# Mutating a minibinder against a methylated-DNA-[protein]-cysteine S-methyltransferase

The target is a methylated-DNA-[protein]-cysteine S-methyltransferase DNA binding domain-containing protein from Mycosphaerellales.

Target sequence: MPRSEEAAMWYSAVYKAVQEVPYGRVTSYGHIARLLGYPERPRQVGICLKHLPEYADQPDARFNSTTVPWQRIINSKGIISHRGVGGAAKQEAALIQEGVEVTRGSLGERIIDFTVYGWFPPRLPSDREQEEMRAG

Starting binder: SVEEEAERFLERKKAAARRARSLEELDAVEDRVRDEFERIIDRAPNVAERLIWLGAMLDFLRKVKELR

In silico complex, binder last:
């Protein structure tokens, strides 16, 4: 398989996984990578989200800023990173709209409490459902 | 072409990873090379070039995993 085709499949896999993160919950780039079977790829999850098409530019795309809840992915410290689509302020606003509390750290960082809002299942819901069907 | 450029870059980075003499040195090479790929991907002018470089990055990461 060509390397560029593999990369396109990675983009699709990441976006589909992010679509499974529940409304009002957050998870980390690294956890998405682990759920996809590639725990070494947290930065590659970030790359996919950074380059997610904006709805205004590609409203008919299967994956764009309205169909993929990119705002629900933050770093492992519970901090909104500058890698987010539209910057940290846009991500904070989107999460606040979902009812997620965002606080400020001593250095001005935007922090979300993973103990309240974190979503860290051992497998994607879709993968769990498939495994249960095969086992049943 | 961008494909030839990415291939040359990838082979240089695989060679650097192969020269690592410890897991600590391999980790340092991996971290540095991840940063380099990321900067290139961020600067790529279009989707097609971004996919070429991301594919090379994924190949590099597979090589690092093999070397562990």
């Amino acid at each position: 398989m060509p390397r560029s085709e593999e990369a396109a499949m990675w983009y699709s896999a990441v976006y589909k996984a992010v679509q499974e993160v529940p409304y009002g919950r957050v998870t980390s780039y690294g956890h998405i990578a682990r759920l996809l079977g590639y725990p070494e790829r947290p930065r590659q999850v970030g790359i996919c989200l950074k380059h997610l098409p904006e709805y205004a530019d590609q409203p008919d795309a299967r994956f764009n800023s309205t169909t993929v809840p990119w705002q629900r992915i933050i770093n492992s410290k519970g901090i909104i990173s500058h890698r987010g689509v539209g910057g940290a302020a846009k991500q904070e606003a989107a999460l606040i709209q979902e009812g997620v509390e965002v606080t400020r750290g001593s250095l001005g960082e935007r922090i979300i409490d993973f103990t309240v809002y974190g979503w860290f299942p051992p497998r994607l819901p879709s993968d769990r459902e498939q495994e249960e069907m095969r086992a049943g | 072409s961008v494909e030839e450029e990415a291939e040359r870059f990838l082979e240089r980075k695989k060679a650097a990873a192969r020269r690592a003499r410890s897991l600590e040195e391999l980790d340092a090479v991996e971290d540095r090379v991840r940063d380099e790929f990321e900067r290139i991907i961020d600067r790529a002018p279009n989707v097609a070039e971004r996919l070429i470089w991301l594919g090379a990055m994924l190949d590099f990461l597979r090589k690092v995993k093999e070397l562990r």

All structures and outcomes here are computed, and none has been confirmed by experiment.

## Step 1: glutamate 38 to glutamine

The binder's Glu38, on helix 2, forms a salt bridge with the target's Arg83. Following this mutation, the target is predicted to be bound far worse than by the starting design. The variant cannot be placed reliably. Glutamine keeps the size but drops the charge, so the charge probably matters.

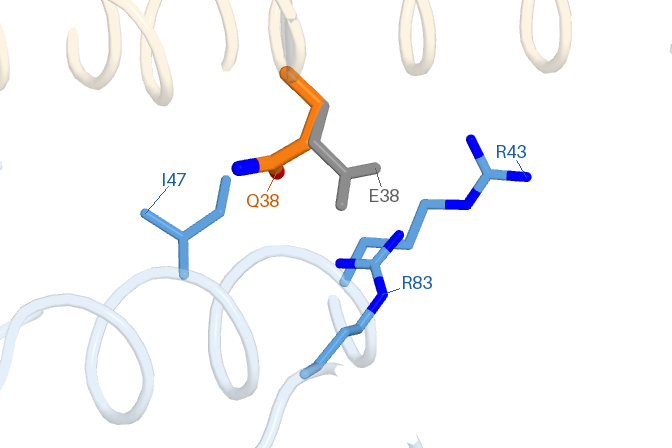
Glutamate 38 to glutamine, laid onto the earlier pose near target Arg43, Ile47 and Arg83, with the old side chain gray, the new one orange and target residues blue. These views use one predicted model apiece and draw its polar contacts as dashes; the text follows the consensus of the predictions, so the two can differ.

## Step 2: leucine 51 to methionine, leucine 58 to glutamate

On helix 3, Leu51 rests against the target's Ser4, Ala7, Ala8 and Tyr11, and Leu58 against its Glu6 and Arg41. The model expects binding to fall sharply. No dependable pose emerges, and either mutation could be disturbing the packing.

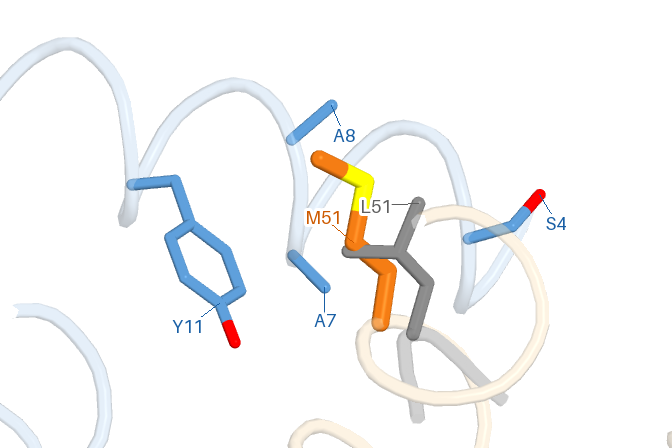
Leucine 51 to methionine, with target Ser4, Ala7, Ala8 and Tyr11.

## Step 3: arginine 34 to tyrosine, glycine 55 to serine, leucine 58 to arginine

Arg34, on helix 2, lies against the target's Arg43 and hydrogen bonds to its Gln44 and Glu40 backbone. Gly55, on helix 3, grazes target Arg3 and Ala7, while Leu58 meets target Glu6 and Arg41. According to the prediction, this variant binds far worse than the starting design. Its position is uncertain. Repulsion between the new arginine and target Arg41 is one possible cause.

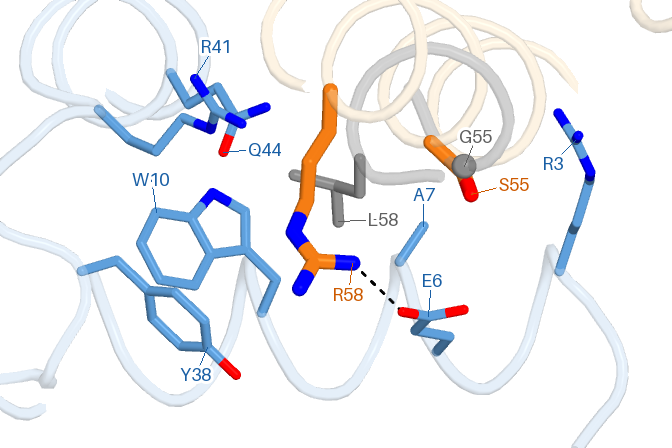
Leucine 58 to arginine and glycine 55 to serine, near target Arg3, Glu6, Ala7, Trp10 and Arg41.

## Step 4: glycine 55 to alanine, aspartate 59 to glutamate

Gly55 brushes the target's Arg3 and Ala7, and Asp59, a turn further along, makes a salt bridge with that arginine. The mutated binder is predicted to underperform the starting design, and its pose is unresolved. Both mutations add a carbon, so space here may be tight.

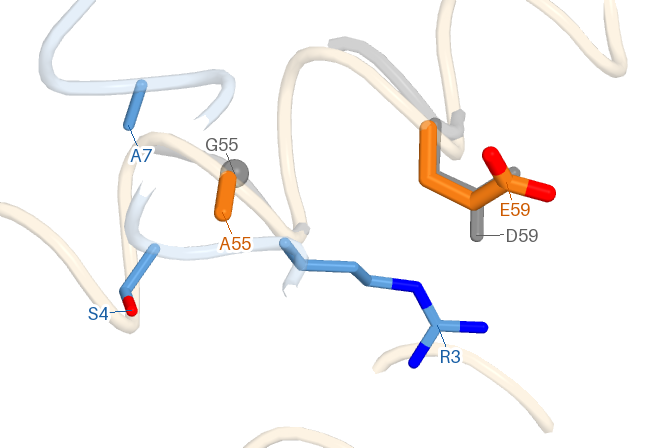
Glycine 55 to alanine and aspartate 59 to glutamate, with target Arg3, Ser4 and Ala7.

## Step 5: aspartate 35 to asparagine, glycine 55 to serine, aspartate 59 to arginine

Asp35, on helix 2, pairs with the target's Arg43, while Asp59 pairs with its Arg3 and Gly55 sits close by. Relative to the starting design, these mutations make the modelled interaction much weaker. No clear binding mode appears. Neutralizing one acid and reversing the other's charge probably suits this arginine-rich surface poorly.

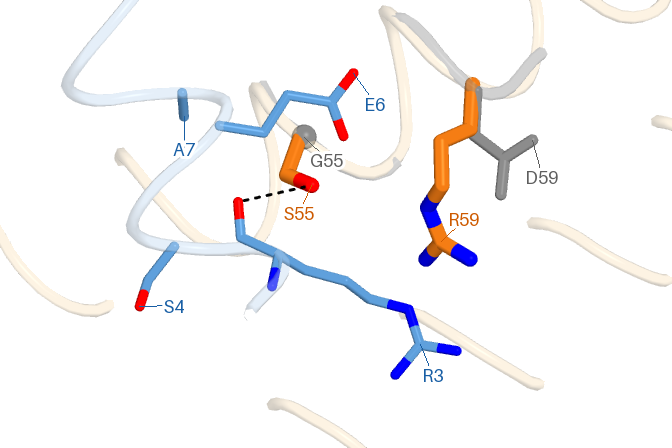
Glycine 55 to serine and aspartate 59 to arginine, with target Arg3, Ser4, Glu6 and Ala7.

## Step 6: leucine 58 to glutamate

Leu58, which lies against the target's Glu6 and Arg41, now changes alone. The target is predicted to be bound far worse, with no trustworthy pose. Glutamate could in principle pair with Arg41, but it likely sacrifices nonpolar packing and repels Glu6. This mutation would be enough to account for step 2.

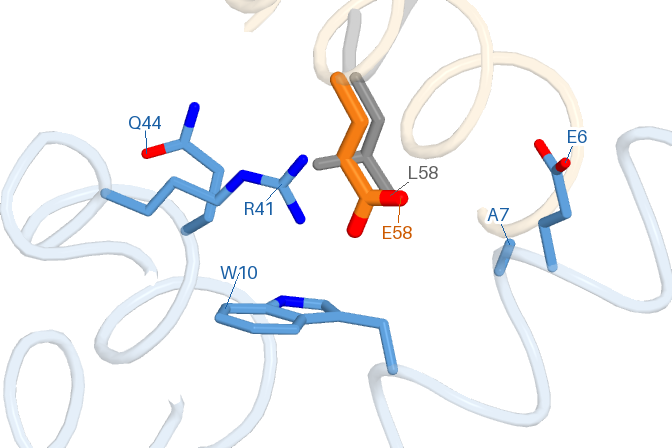
Leucine 58 to glutamate, with target Glu6, Ala7, Trp10, Arg41 and Gln44.

## Step 7: leucine 10 to glutamate, glycine 55 to tryptophan

Leu10, on helix 1, leans on the target's Arg3, and Gly55 skims its Arg3 and Ala7. The model expects binding to drop steeply and cannot settle on a complex. Tryptophan may well crowd the target's helix, although losing the leucine could also contribute.

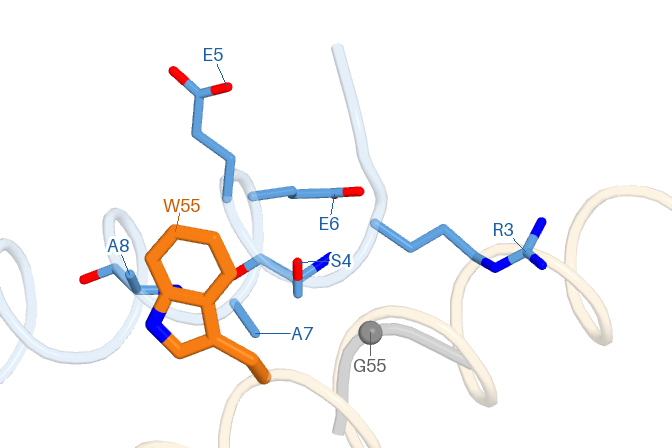
Glycine 55 to tryptophan, laid onto the earlier pose beside target Arg3 through Ala8.

## Step 8: glutamate 11 to glutamine, methionine 57 to glutamate

Glu11, on helix 1, has no lasting contact with the target. Met57, on helix 3, sits against the target's Gln44 and Ile47. According to the prediction, this variant binds far better than the starting design, and it becomes the best design so far.

Glu57 gives up the Ile47 contact but hydrogen bonds to Gln44 and lies against it, while Gln11 still makes no regular contact. The hydrogen bond, in a positively charged neighborhood, is a plausible reason, though the mutations are not tested separately.

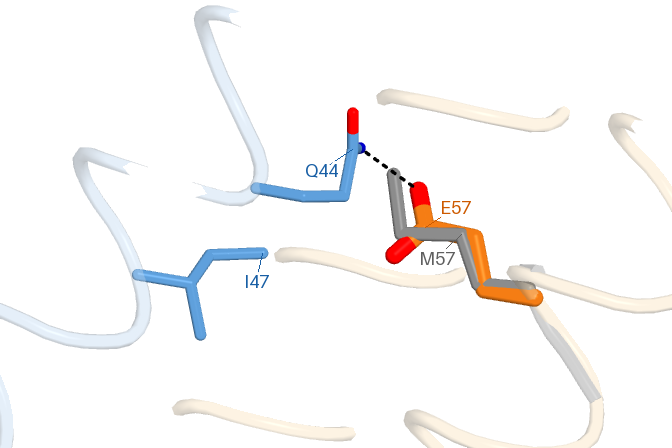
Methionine 57 to glutamate, with target Gln44 and Ile47.

## Step 9: aspartate 35 to glutamate, alanine 56 to leucine, aspartate 59 to proline

Asp35 and Asp59 form salt bridges with the target's Arg43 and Arg3 respectively, and Ala56, on helix 3, just reaches Arg3. The mutated binder is predicted to fall far short of the best design so far. Its placement is unreliable. Proline is a natural suspect, since it removes the charge and tends to break helices.

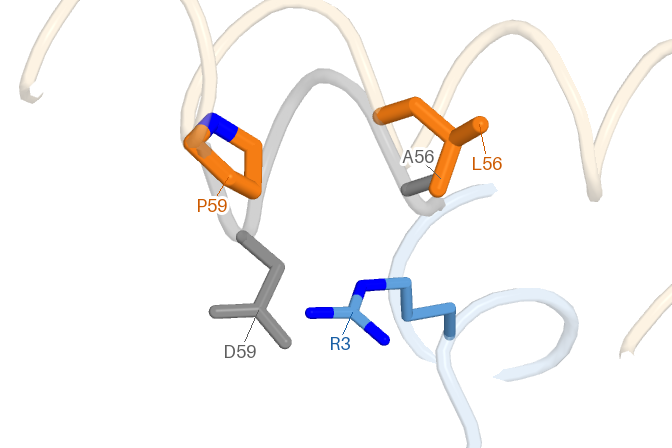
Aspartate 59 to proline and alanine 56 to leucine, with target Arg3.

## Step 10: valine 47 to glutamine

Val47, at the start of helix 3, makes no consistent contact with the target. Relative to the best design so far, this mutation makes the predicted interaction stronger, and it is carried forward.

Gln47 rests on the target's Tyr11. The binder's Leu54 also gains contact with target Gln44, while its Leu51 leaves target Ser4. The longer side chain probably extends the interface to a ring that valine cannot reach.

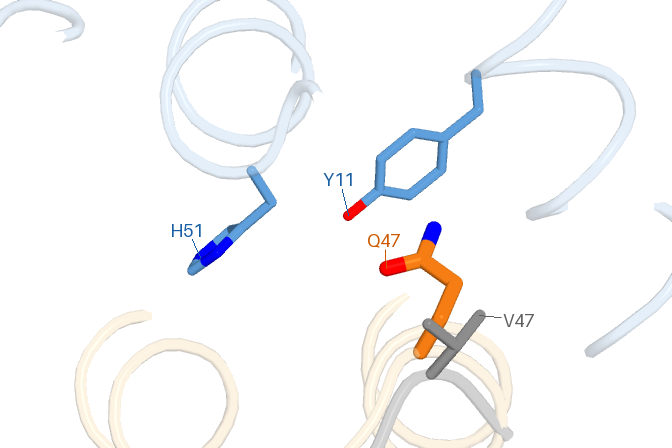
Valine 47 to glutamine, with target Tyr11 and His51.

## Step 11: arginine 34 to tyrosine, glutamine 47 to arginine, arginine 50 to phenylalanine

Arg34 hydrogen bonds to the target's Gln44 and Glu40 backbone. On helix 3, Gln47 touches target Tyr11 and Arg50 touches target His51. Following these mutations, the target is expected to be bound far worse than by the best design so far. The model finds no convincing arrangement. Rigid rings may fit poorly in place of flexible polar side chains, but no single cause stands out.

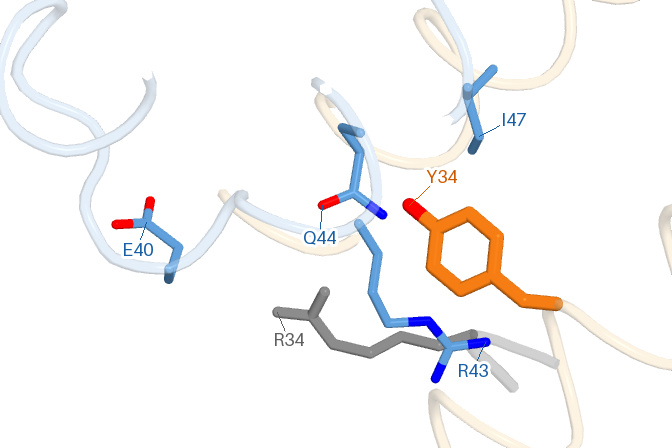
Arginine 34 to tyrosine, laid onto the earlier pose with target Glu40, Arg43, Gln44 and Ile47.

## Step 12: aspartate 35 to asparagine, arginine 50 to tyrosine, leucine 58 to alanine

Asp35 pairs with the target's Arg43, Arg50 meets its His51, and Leu58 now nestles among its Glu6, Trp10 and Arg41. The model expects binding to fall a long way, and the pose is doubtful. Removing a salt bridge and leaving a gap at position 58 could both contribute.

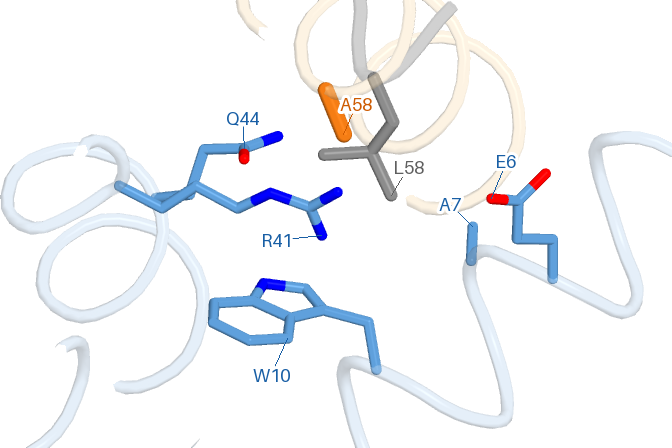
Leucine 58 to alanine, with target Glu6, Ala7, Trp10, Arg41 and Gln44.

## Step 13: aspartate 42 to alanine, leucine 58 to glutamate

Asp42, on helix 2, forms a salt bridge with the target's Lys50, and Leu58 contacts its Glu6, Trp10 and Arg41. According to the prediction, this variant binds far worse than the best design so far. It has no well-defined pose. Glu58 is damaging alone in step 6, so this says little about Asp42.

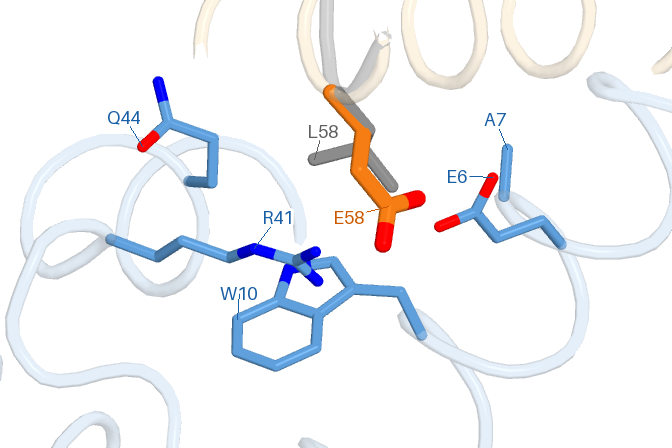
Leucine 58 to glutamate, laid onto the earlier pose with target Glu6, Trp10 and Arg41.

## Step 14: glutamine 47 to glutamate, leucine 61 to lysine

Gln47 lies on the target's Tyr11, and Leu61, on helix 3, on its Gln44. The mutated binder is predicted to underperform the best design so far by a wide margin.

Glu47 loses hold of Tyr11. Lys61 touches target Glu40, Arg41 and Gln44 and hydrogen bonds to the Glu40 backbone, while the binder's Arg34 loses its hydrogen bonds. The lysine may be displacing that arginine while bringing positive charge near Arg41.

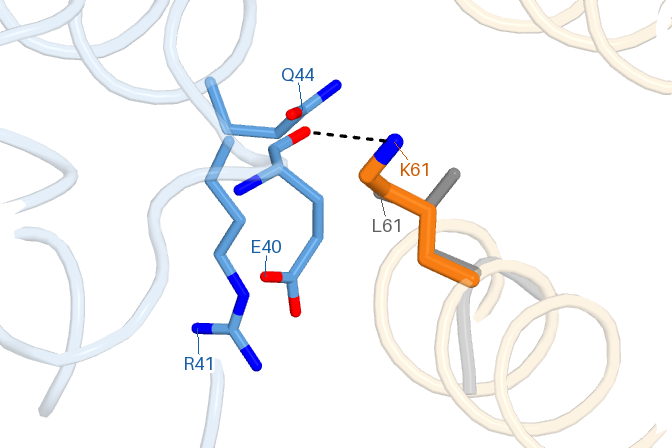
Leucine 61 to lysine, with target Glu40, Arg41 and Gln44.

## Step 15: leucine 51 to methionine, glutamate 57 to tryptophan, aspartate 59 to glutamate

Leu51 covers the target's Ala7, Ala8 and Tyr11, Glu57 hydrogen bonds to its Gln44, and Asp59 pairs with its Arg3. Relative to the best design so far, these mutations make the computed interaction much weaker.

Met51 and Glu59 keep the old contacts. Trp57 spreads over target Arg43, Gln44 and Ile47 without the hydrogen bond. The binder's Asp35 loses its salt bridge, and its Arg34 loses its hydrogen bonds and sits near the like-charged target Arg43. The bulky ring plausibly disrupts this polar network.

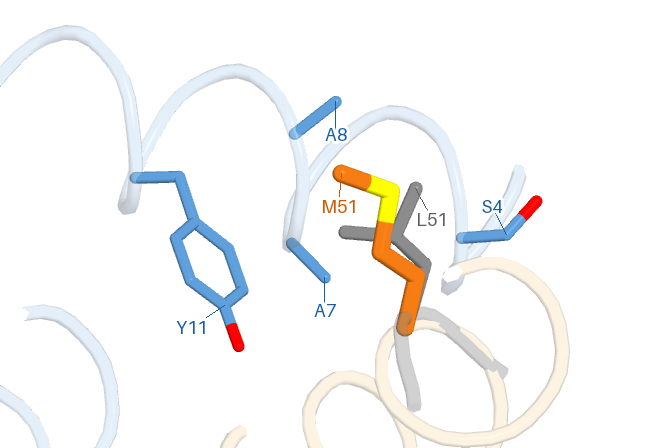
Leucine 51 to methionine, with target Ser4, Ala7, Ala8 and Tyr11.

## Step 16: arginine 34 to glutamine, arginine 39 to glutamate, alanine 48 to arginine

Arg34 hydrogen bonds to the target's Gln44 and Glu40 backbone. Neither Arg39 on helix 2 nor Ala48 on helix 3 stays in touch with the target. Following these mutations, the target is predicted to be bound better than by the best design so far, and all are kept.

Gln34 drops the Glu40 bond, keeps the one to Gln44 and lies against target Arg43. Glu39 and Arg48 make no lasting contacts, and the binder's Asp59 loses its salt bridge to target Arg3. Less positive charge on helix 2 may ease repulsion from the target, though no mutation is isolated.

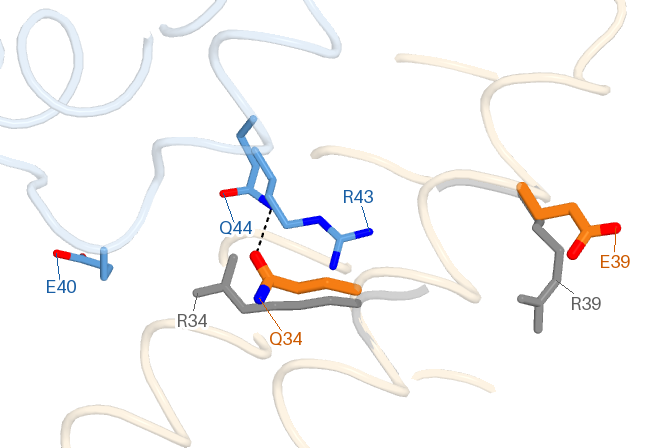
Arginine 34 to glutamine and arginine 39 to glutamate, with target Glu40, Arg43 and Gln44.

## Step 17: arginine 62 to methionine

Arg62, on helix 3, forms a salt bridge with the target's Glu6 but also sits near its positive Arg41. The model expects binding to hold about level, and the mutation is not kept.

Met62 makes no steady contact, and the binder's Asp59 regains its salt bridge to target Arg3. The lost attraction, relieved repulsion and restored bridge may roughly cancel.

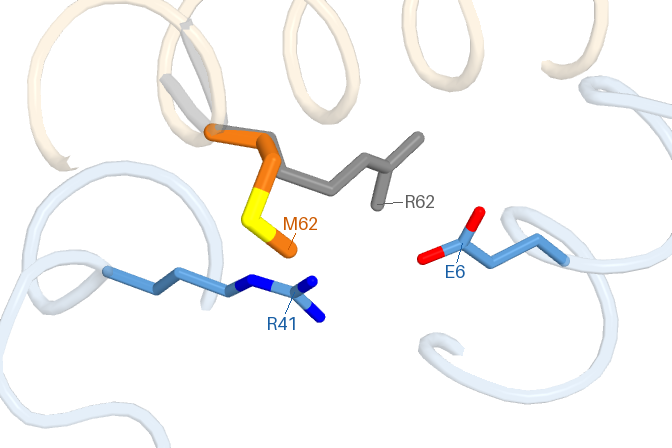
Arginine 62 to methionine, with target Glu6 and Arg41.

## What the predictions favor

The best design overall comes from step 16. It carries Gln11, Gln34, Glu39, Gln47, Arg48 and Glu57, and is predicted to bind far better than the start, with a confidently modelled interface.

Final binder: SVEEEAERFLQRKKAAARRARSLEELDAVEDRVQDEFEEIIDRAPNQRERLIWLGAELDFLRKVKELR

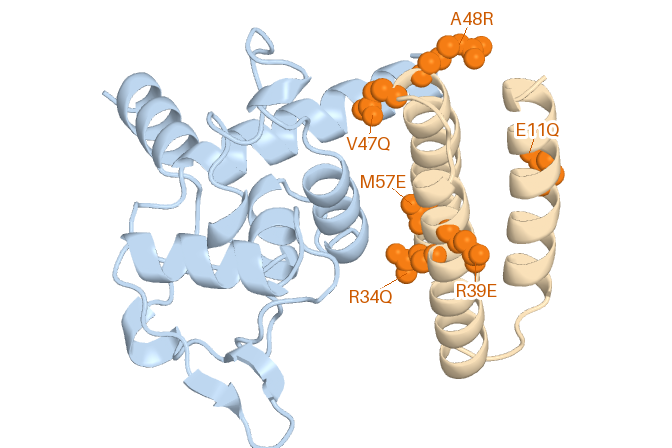
The final complex, with the target pale blue, the binder pale orange and side chains that differ from the start as orange spheres.

The predictions favor acids on helix 2, where the binder's Asp35, Glu38 and Asp42 face the target's Arg43, Lys50 and Arg83. Glu38 has the clearest support and ends up pairing with each of these. Around target Gln44, they favor hydrogen-bonding side chains that are not positively charged, namely Gln34 and Glu57, although both arrive with other mutations.

On helix 3, the favored designs keep nonpolar packing, with Leu51 and Leu54 on target Ala7 and Tyr11, Leu58 by target Trp10, and Leu61 on target Gln44. Neutral Gln47 extends that packing along the target's Tyr11, while position 62 tolerates arginine or methionine.

The firmest things to avoid are neutralizing Glu38 and putting glutamate at 58. Anything larger than glycine at 55, aromatic rings at 34, 50 or 57, lysine at 61, and arginine or proline at 59 also fare poorly in the predictions, but are only tested alongside other mutations.